An antibody Fv against a Burkholderia phage tail protein

The binder covers several helices of this phage tail protein and the loops beside them, a surface that mixes hydrophobic side chains, charges of both signs and exposed backbone. All structures and binding effects described here are computed, not measured.

Target sequence: MNKEQIFAAITPATHQEPIKALGGAKLRFKELSGDARESLTRNMGDDFSNARFEALVVVSTVVDDRDNPMFTLDDVAALRKSRATAISEMAAVSMRINNIGAAAEADAAKN

Starting Fv: VH: QVQLLESGAELARPGASVKLSCKASGYTFTNFFMQWVRQRPGQGLEWIGAILINFGYIRYSQKFKGKATLTADTSSSTASMQLSSLASEDSAVYYCARQGYGIDYWGQGTSVTVSS VL: DIQMTQSPSSLSASLGGKVTITCKANQDIYSYLAWYQHKPGKGPRLLIYYASKLQSGISSRFSGSGSGRDYSFSISNLEPEDAATYYCLQTYNDPSTFGGGTKLEIK

A model of the two together, with the target as the first chain:
């Protein structure tokens, strides 16, 4: 496997998932690059809560049709005050595709 | 199956340090927050801090900054907490716990007793 | 810090009965609230998360509800093994904080 094949294989992918809380509307979720993981950690800072982590992981992963971010850091406050079940559903997809938490573990358990 | 096995009881003198360990099995250790919580005799539960290894992220409750130090060893799937400058107020049962959608799996607890 | 006021601090109930425990936050926590069962010598057990979601493997005799600042937890058809201390936990703001606990005795 050469350098070019390696880079192609490790390029962050985009996943399309229906979201029940949005009436089944499909959202696009991009895997976190190394830089995006560093940014997420930096934005978490010293202020940890489950609500804040979920909002930040959604902001860091949800993209539009052109793979541009759907949300910015300015949206975090509004996301944290939105229906918890809707934000939680979106965050669960974000975490699963990035191997965070229970959903990713269930997919990997028998491999 | 998810299991968190904590180290054995500690007896320490005031001013000493102890290191508590929590060996995880049944899941991918680096993918989950590990939380630490304590319960002093006759008191409720207090959150201490959390670590998420694959993001290099560690957070402490302000009360426990300088008191607790969280680390983890991925080769042994073991989370650790060092408690420093122990005082009688630090006598408690200390729990490690994994974060799923909530804090879903807990260790059995490690008793720390600080006495002269 | 978000203060969680849990009531009552203790209660007694009969087998087969129903109990309700409340937690009130000093600010809105937008349903970022969990309920735990704790028995001596064991780690706490997650029962309910996001205020009303039942944890996998937990009996539907346990339920949660509420929004804003005011949250409730109920156990129906009480069994002897329900004797324990119950805690709420908010995870909306840092630091995460527990309620003071409710000791449930089954008579």
């Amino acid at each position: 496997m050469n350098k070019e094949q390696i880079f192609a294989a490790i390029t962050p992918a985009t996943h399309q998932e229906p979201i029940k809380a949005l009436g089944g509307a499909k959202l696009r979720f991009k895997e976190l690059s190394g830089d995006a993981r560093e940014s997420l950690t930096r934005n978490m800072g010293d202020d940890f809560s489950n609500a804040r982590f979920e909002a930040l992981v959604v902001v860091s992963t949800v993209v539009d049709d052109r793979d541009n971010p759907m949300f910015t850091l300015d949206d975090v406050a509004a996301l944290r005050k939105s229906r918890a079940t809707a934000i939680s559903e979106m965050a669960a997809v974000s975490m699963r595709i990035n191997n965070i938490g229970a959903a990713a573990e269930a997919d990997a358990a028998k491999n | 199956q998810v299991q968190l096995l904590e180290s054995g009881a500690e007896l320490a003198r005031p001013g000493a340090s102890v290191k508590l360990s929590c060996k995880a099995s049944g899941y991918t250790f680096t993918n989950f927050f590990m939380q630490w919580v304590r319960q002093r005799p006759g008191q409720g539960l207090e959150w201490i801090g959390a670590i998420l290894i694959n993001f290099g992220y560690i957070r402490y409750s302000q009360k426990f900054k300088g008191k607790a130090t969280l680390t983890a060893d991925t080769s042994s799937s073991t989370a650790s907490m060092q408690l420093s400058s122990l005082a009688s107020e630090d006598s408690a049962v200390y729990y490690c716990a994994r974060q799923g959608y909530g804090i879903d799996y807990w260790g059995q607890g490690t008793s720390v007793t600080v006495s002269s | 810090d978000i203060q969680m006021t849990q009531s009552p601090s203790s209660l007694s109930a009969s087998l087969g009965g129903k109990v309700t425990i409340t937690c009130k936050a000093n600010q809105d926590i937008y349903s970022y609230l969990a309920w735990y069962q704790h028995k001596p010598g064991k780690g706490p057990r997650l029962l309910i998360y996001y205020a009303s979601k039942l944890q996998s493997g937990i009996s539907s005799r346990f339920s949660g509800s509420g929004s804003g600042r005011d949250y409730s937890f109920s156990i129906s058809n009480l069994e002897p093994e329900d004797a324990a201390t119950y805690y709420c936990l908010q995870t909306y703001n840092d630091p995460s904080t527990f309620g003071g606990g409710t000791k449930l005795e089954i008579k």

Numbering runs sequentially along each chain. Binder residues are marked heavy or light, and the parent is the best design so far.

The heavy F32G + light Y32E design shows much poorer predicted binding. In the parent, heavy Phe32 lies against target Gly101, Ala102 and Glu105, while light Tyr32 covers target Ala51 and Ala84 and hydrogen-bonds to Glu54. Both rings are gone, and a new acid near Glu54 may add repulsion. No reliable pose emerges, and the two swaps cannot be judged separately.

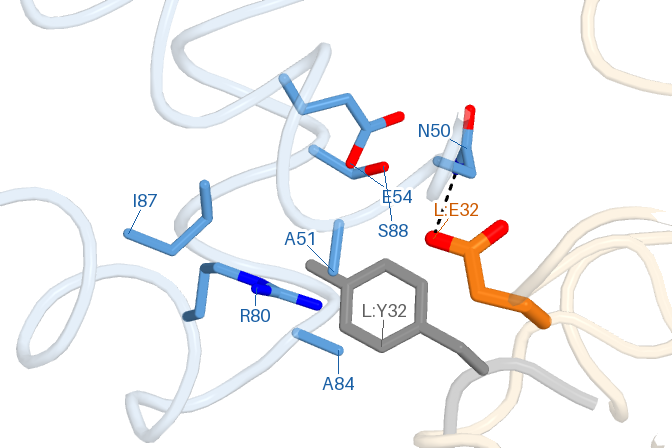
Light Y32E near target Ala51, Glu54 and Ala84, with the old side chain gray, the new one orange and the target blue. Dashes in these pictures mark polar contacts in a single prediction; some don't hold up in repeat predictions, and the text doesn't count them.

For heavy G100S + light D94S, the prediction is an improvement. Light Asp94 sits near the like charge of target Asp47. Serine removes that charge, stays against Asp47 and Phe48, and hydrogen-bonds to the Phe48 backbone. Heavy position 100 has no steady contact before or after, so relieved repulsion is the likelier explanation, though it is not isolated. Both swaps carry forward.

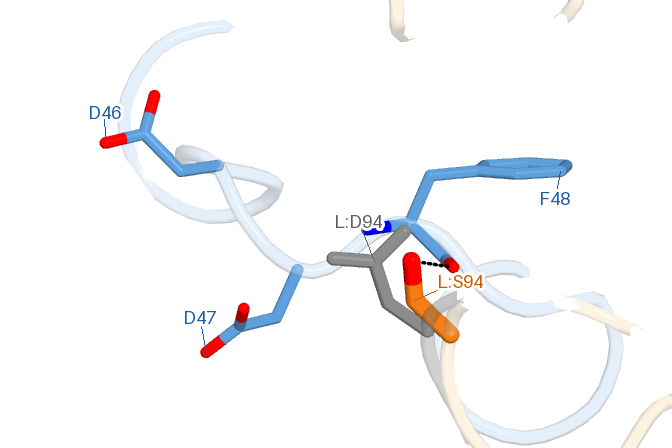
Light D94S beside target Asp46, Asp47 and Phe48.

The heavy R98W + light Y32D design is predicted to engage the target far less strongly than the parent. Heavy Arg98 has no steady target contact in this parent, while light Tyr32 again gives up its ring over target Ala51 and Ala84 for an acid. An acid plausibly suits that small hydrophobic patch poorly, but the pose is uncertain and the bulky tryptophan could also be responsible.

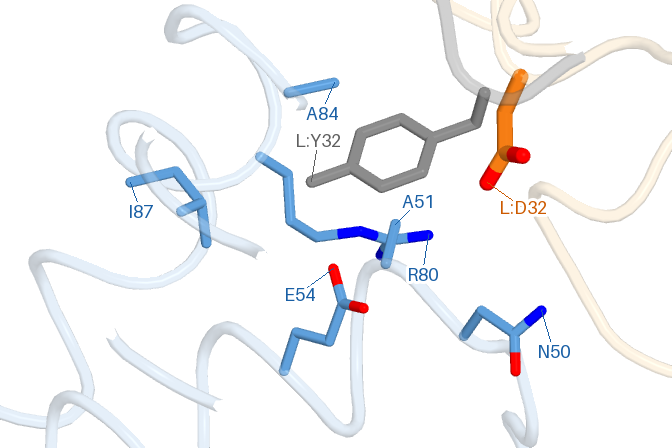
Light Y32D near target Ala51, Glu54 and Ala84.

With light S96L, the predicted call is enhanced binding. Light Ser96 makes no steady contact, whereas leucine reaches target Phe48 and Ser49, probably filling space that serine leaves empty. Neighbouring light Ser94 loses its hold on Phe48, yet the balance is favorable, and the leucine joins the parent.

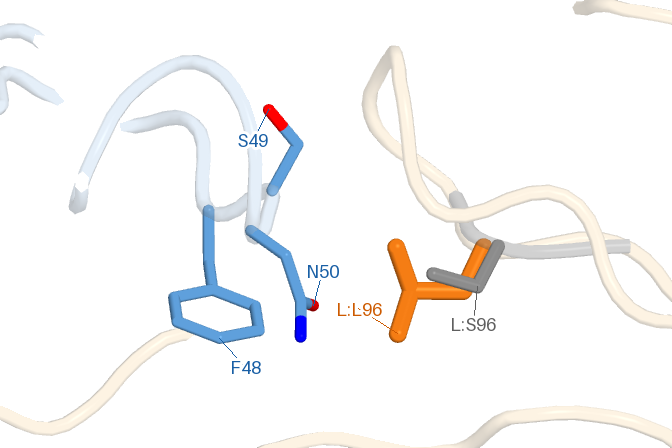
Light S96L beside target Phe48, Ser49 and Asn50.

My read on light Y92D is probably a large loss in affinity. Aspartate keeps the hydrogen bonds from the light 92 backbone to target Ser49 and Arg80, but loses the tyrosine's packing against Ala51 and Arg80. Although an acid might seem a natural partner for arginine, no salt bridge appears. The broad ring seems to matter more than opposite charge.

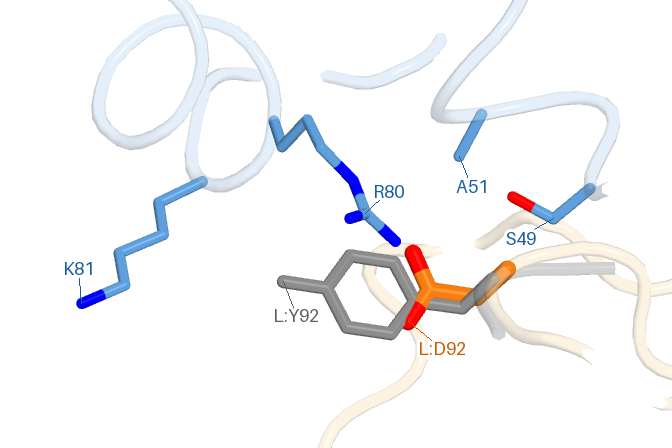
Light Y92D near target Ser49, Ala51 and Arg80.

Heavy F32A + light Y92H shows much weaker modelled binding. Heavy Phe32 spans target Gly101 to Ala103, while alanine only grazes Gly101. Light His92 keeps the backbone bonds and the Ala51 contact, but trades packing against target Arg80 for a hydrogen bond to its backbone. Light Asn93 also loses its bond to Arg80. Shrinking either ring could account for the drop.

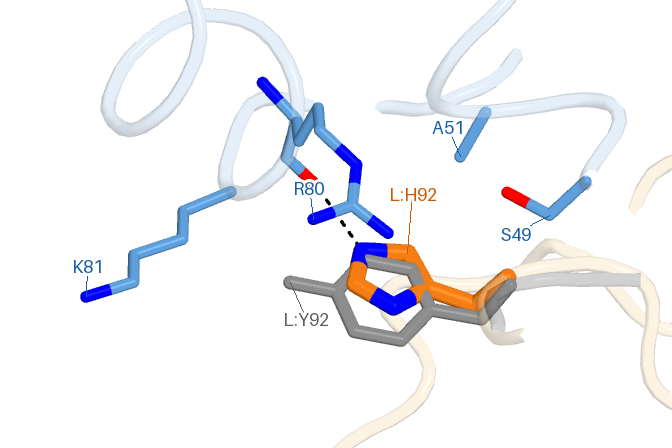
Light Y92H near target Ala51, Arg80 and Lys81.

In summary, light K53H + Y92E is a large predicted setback. The swaps replace light Lys53, which rests against target Thr85, and light Tyr92, which covers Ala51 and Arg80. The complex cannot be placed reliably, so the new contacts are unknown. The result fits a need for the tyrosine, without clearing the histidine.

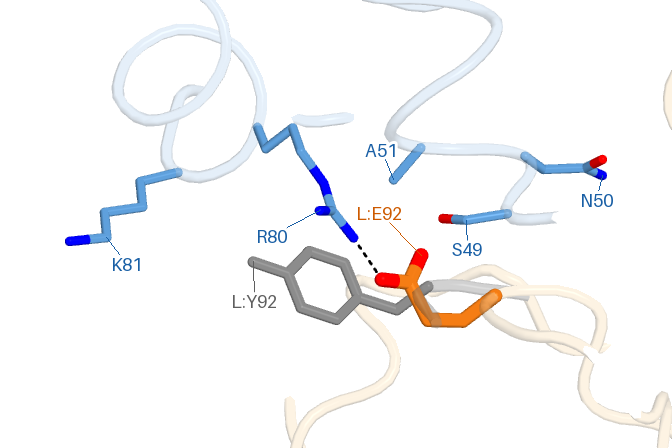
Light Y92E near target Ser49, Ala51 and Arg80.

The heavy F32L design is expected to engage the target about as strongly as the parent. Leucine keeps contact with target Gly101 but not Ala102 or Ala103, while heavy Ser100 and Tyr101 pick up Ala102. That compensation may be why a medium-sized hydrophobic side chain suffices here. The parent keeps phenylalanine.

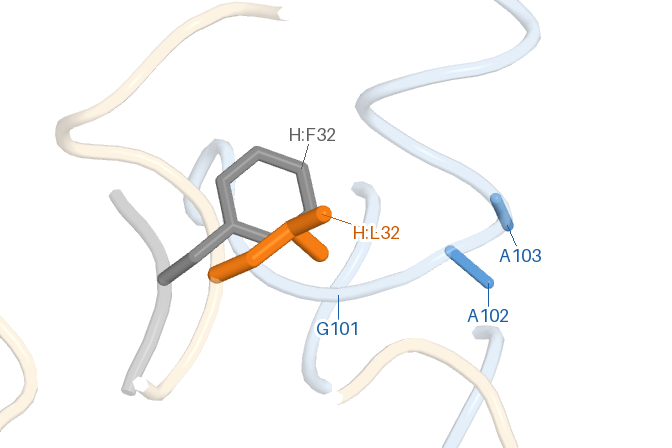
Heavy F32L beside target Gly101, Ala102 and Ala103.

For heavy Y57F + light T91V, the predicted call is stronger binding. Heavy Phe57 keeps the tyrosine's contacts with target Met44 and Phe48 and adds Thr41. Light Val91, like threonine, touches target Asn50 and forms backbone-to-backbone bonds with Asn50 and Ala51. Each swap removes a hydroxyl that makes no steady bond to the target in this parent, which may ease burial. The credit cannot be divided, and both carry forward.

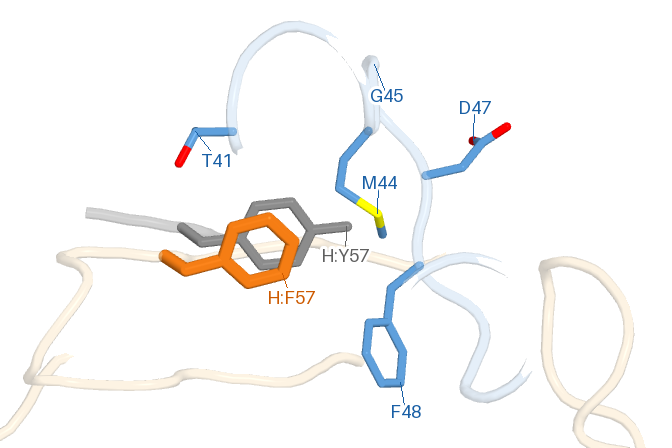
Heavy Y57F beside target Thr41, Met44 and Phe48.

Heavy Y101R + light V91T probably makes no real difference to affinity. Heavy Tyr101 lies against target Ala92 and Ala102, and arginine exchanges that packing for a hydrogen bond to Ser88. Restoring threonine leaves the light 91 contacts unchanged. This looks like an even trade, although opposing effects could be cancelling. The parent stands.

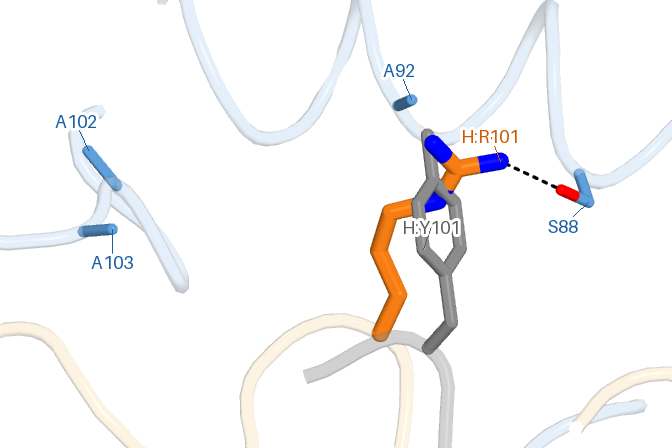
Heavy Y101R near target Ser88, Ala92 and Ala102.

The light Y92L design shows poorer predicted binding. The backbone bonds to target Ser49 and Arg80 survive, but the packing against Ala51 and Arg80 does not. Leucine costs less than aspartate did against an earlier parent, yet hydrophobicity alone seems unable to replace the reach and flat face of tyrosine.

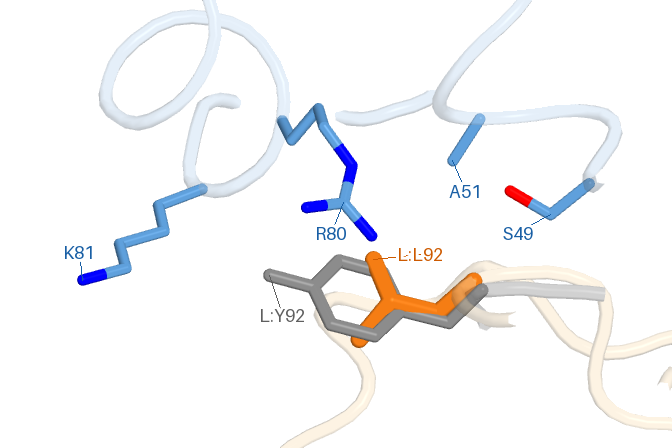
Light Y92L near target Ala51, Arg80 and Lys81.

Heavy Y101R + light L33I comes out as a neutral change in the prediction. Heavy Arg101 again bonds to target Ser88, and this time also touches Ala92 and Ala103. Light position 33 has no steady contact with either side chain. Hydrogen bonds to target Phe48, Asn50 and Ser88 lapse elsewhere, perhaps offsetting any gain. Arginine appears tolerated, but neither swap is kept.

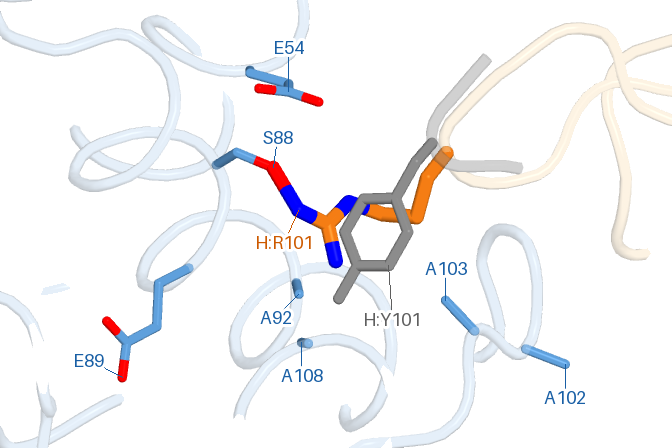
Heavy Y101R near target Ser88, Ala92 and Ala103.

The light S94D + L96S design is predicted to engage the target far less strongly than the parent. Light Asp94 brings back the like charge beside target Asp47 and forfeits the bond to the Phe48 backbone, while light Ser96 lacks leucine's contact with Ser49. New heavy-chain contacts do not make up for this, which supports the earlier reading of both positions.

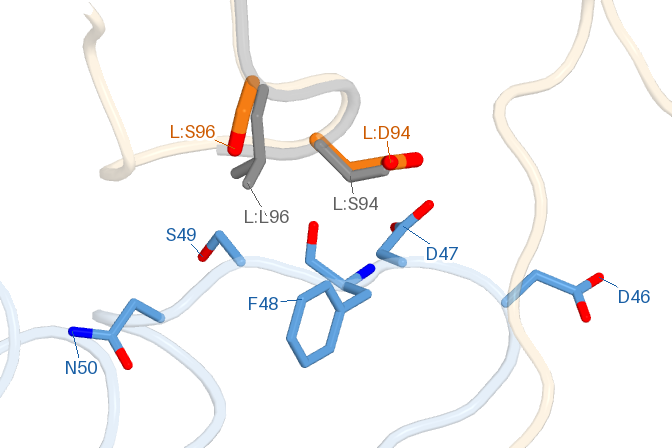
Light S94D + L96S near target Asp47, Phe48 and Ser49.

For light V91I + S94D, the predicted call is greatly reduced binding. Light Ile91 retains a backbone bond to target Asn50 but loses the one to Ala51, and light Asp94 leaves Asp47 and only brushes Phe48. The pose shifts, detaching heavy Asn31 and Phe32 from target Gly101. Crowding by isoleucine, repulsion of the acid, or both could drive the movement.

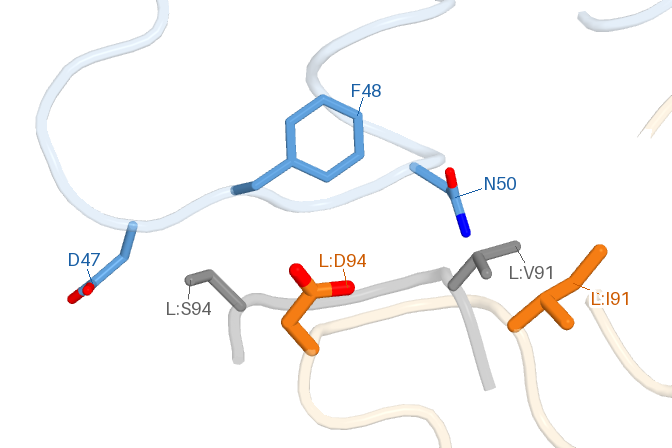
Light V91I + S94D near target Asp47, Phe48 and Asn50.

My read on heavy N54R + R59K is probably a loss in affinity. Heavy Asn54 bonds to the backbone of target Asn99. Arginine bonds to the Asn98 backbone instead and brings positive charge close to target Arg37. Heavy Lys59 keeps the bond to the target Gly45 backbone, but loses arginine's bond to Thr41 and its contact with Asp47. Either the repulsion or the reduced bonding could explain the result.

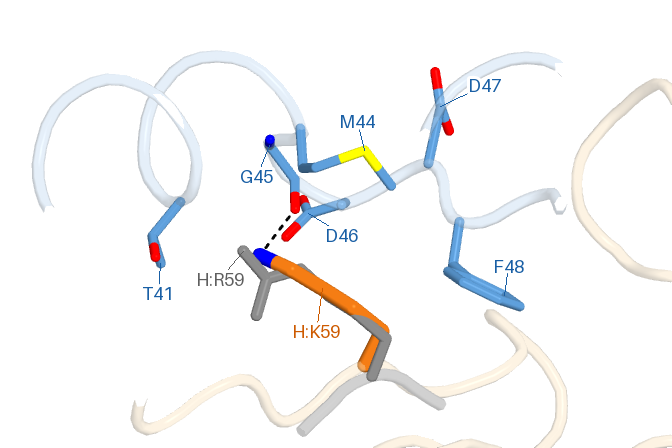
Heavy R59K near target Thr41, Gly45 and Asp47.

The best design overall carries heavy Y57F + G100S and light T91V + D94S + S96L. It is predicted to bind far better than the start, with a confidently modelled interface.

Final Fv: VH: QVQLLESGAELARPGASVKLSCKASGYTFTNFFMQWVRQRPGQGLEWIGAILINFGFIRYSQKFKGKATLTADTSSSTASMQLSSLASEDSAVYYCARQSYGIDYWGQGTSVTVSS VL: DIQMTQSPSSLSASLGGKVTITCKANQDIYSYLAWYQHKPGKGPRLLIYYASKLQSGISSRFSGSGSGRDYSFSISNLEPEDAATYYCLQVYNSPLTFGGGTKLEIK

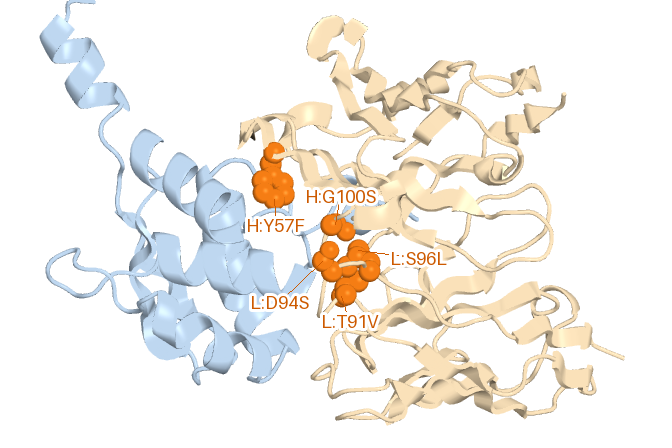
The final complex, with the target pale blue, the binder pale orange and the side chains that differ from the start as orange spheres.

The predictions favor close, largely hydrophobic cover of the target's Asp47 to Ala51 stretch. That means leucine at light 96, a small neutral hydrogen-bonding residue at light 94, and valine or threonine at light 91, whose backbone pairs with the target's. The clearest side-chain preference is tyrosine at light 92, over target Ala51 and Arg80. Light Tyr32, over Ala51 and Ala84, also looks worth keeping, though it is never swapped alone.

On the heavy side, the modelled interface uses Phe33 and Phe57 around target Phe48, and Phe55 against Leu32, Arg37, Leu40 and Ile100. Heavy Asn54 and Arg59 bond to target backbone, and heavy Arg98 forms a salt bridge with target Asp107 in the final model. Heavy 32 accepts phenylalanine or leucine, and heavy 101 appears to accept tyrosine or arginine. The predictions argue against an acid at light 92 and, from paired swaps only, against acids at light 32 or 94, very small residues at heavy 32, extra bulk at light 91 and positive charge beside target Arg37.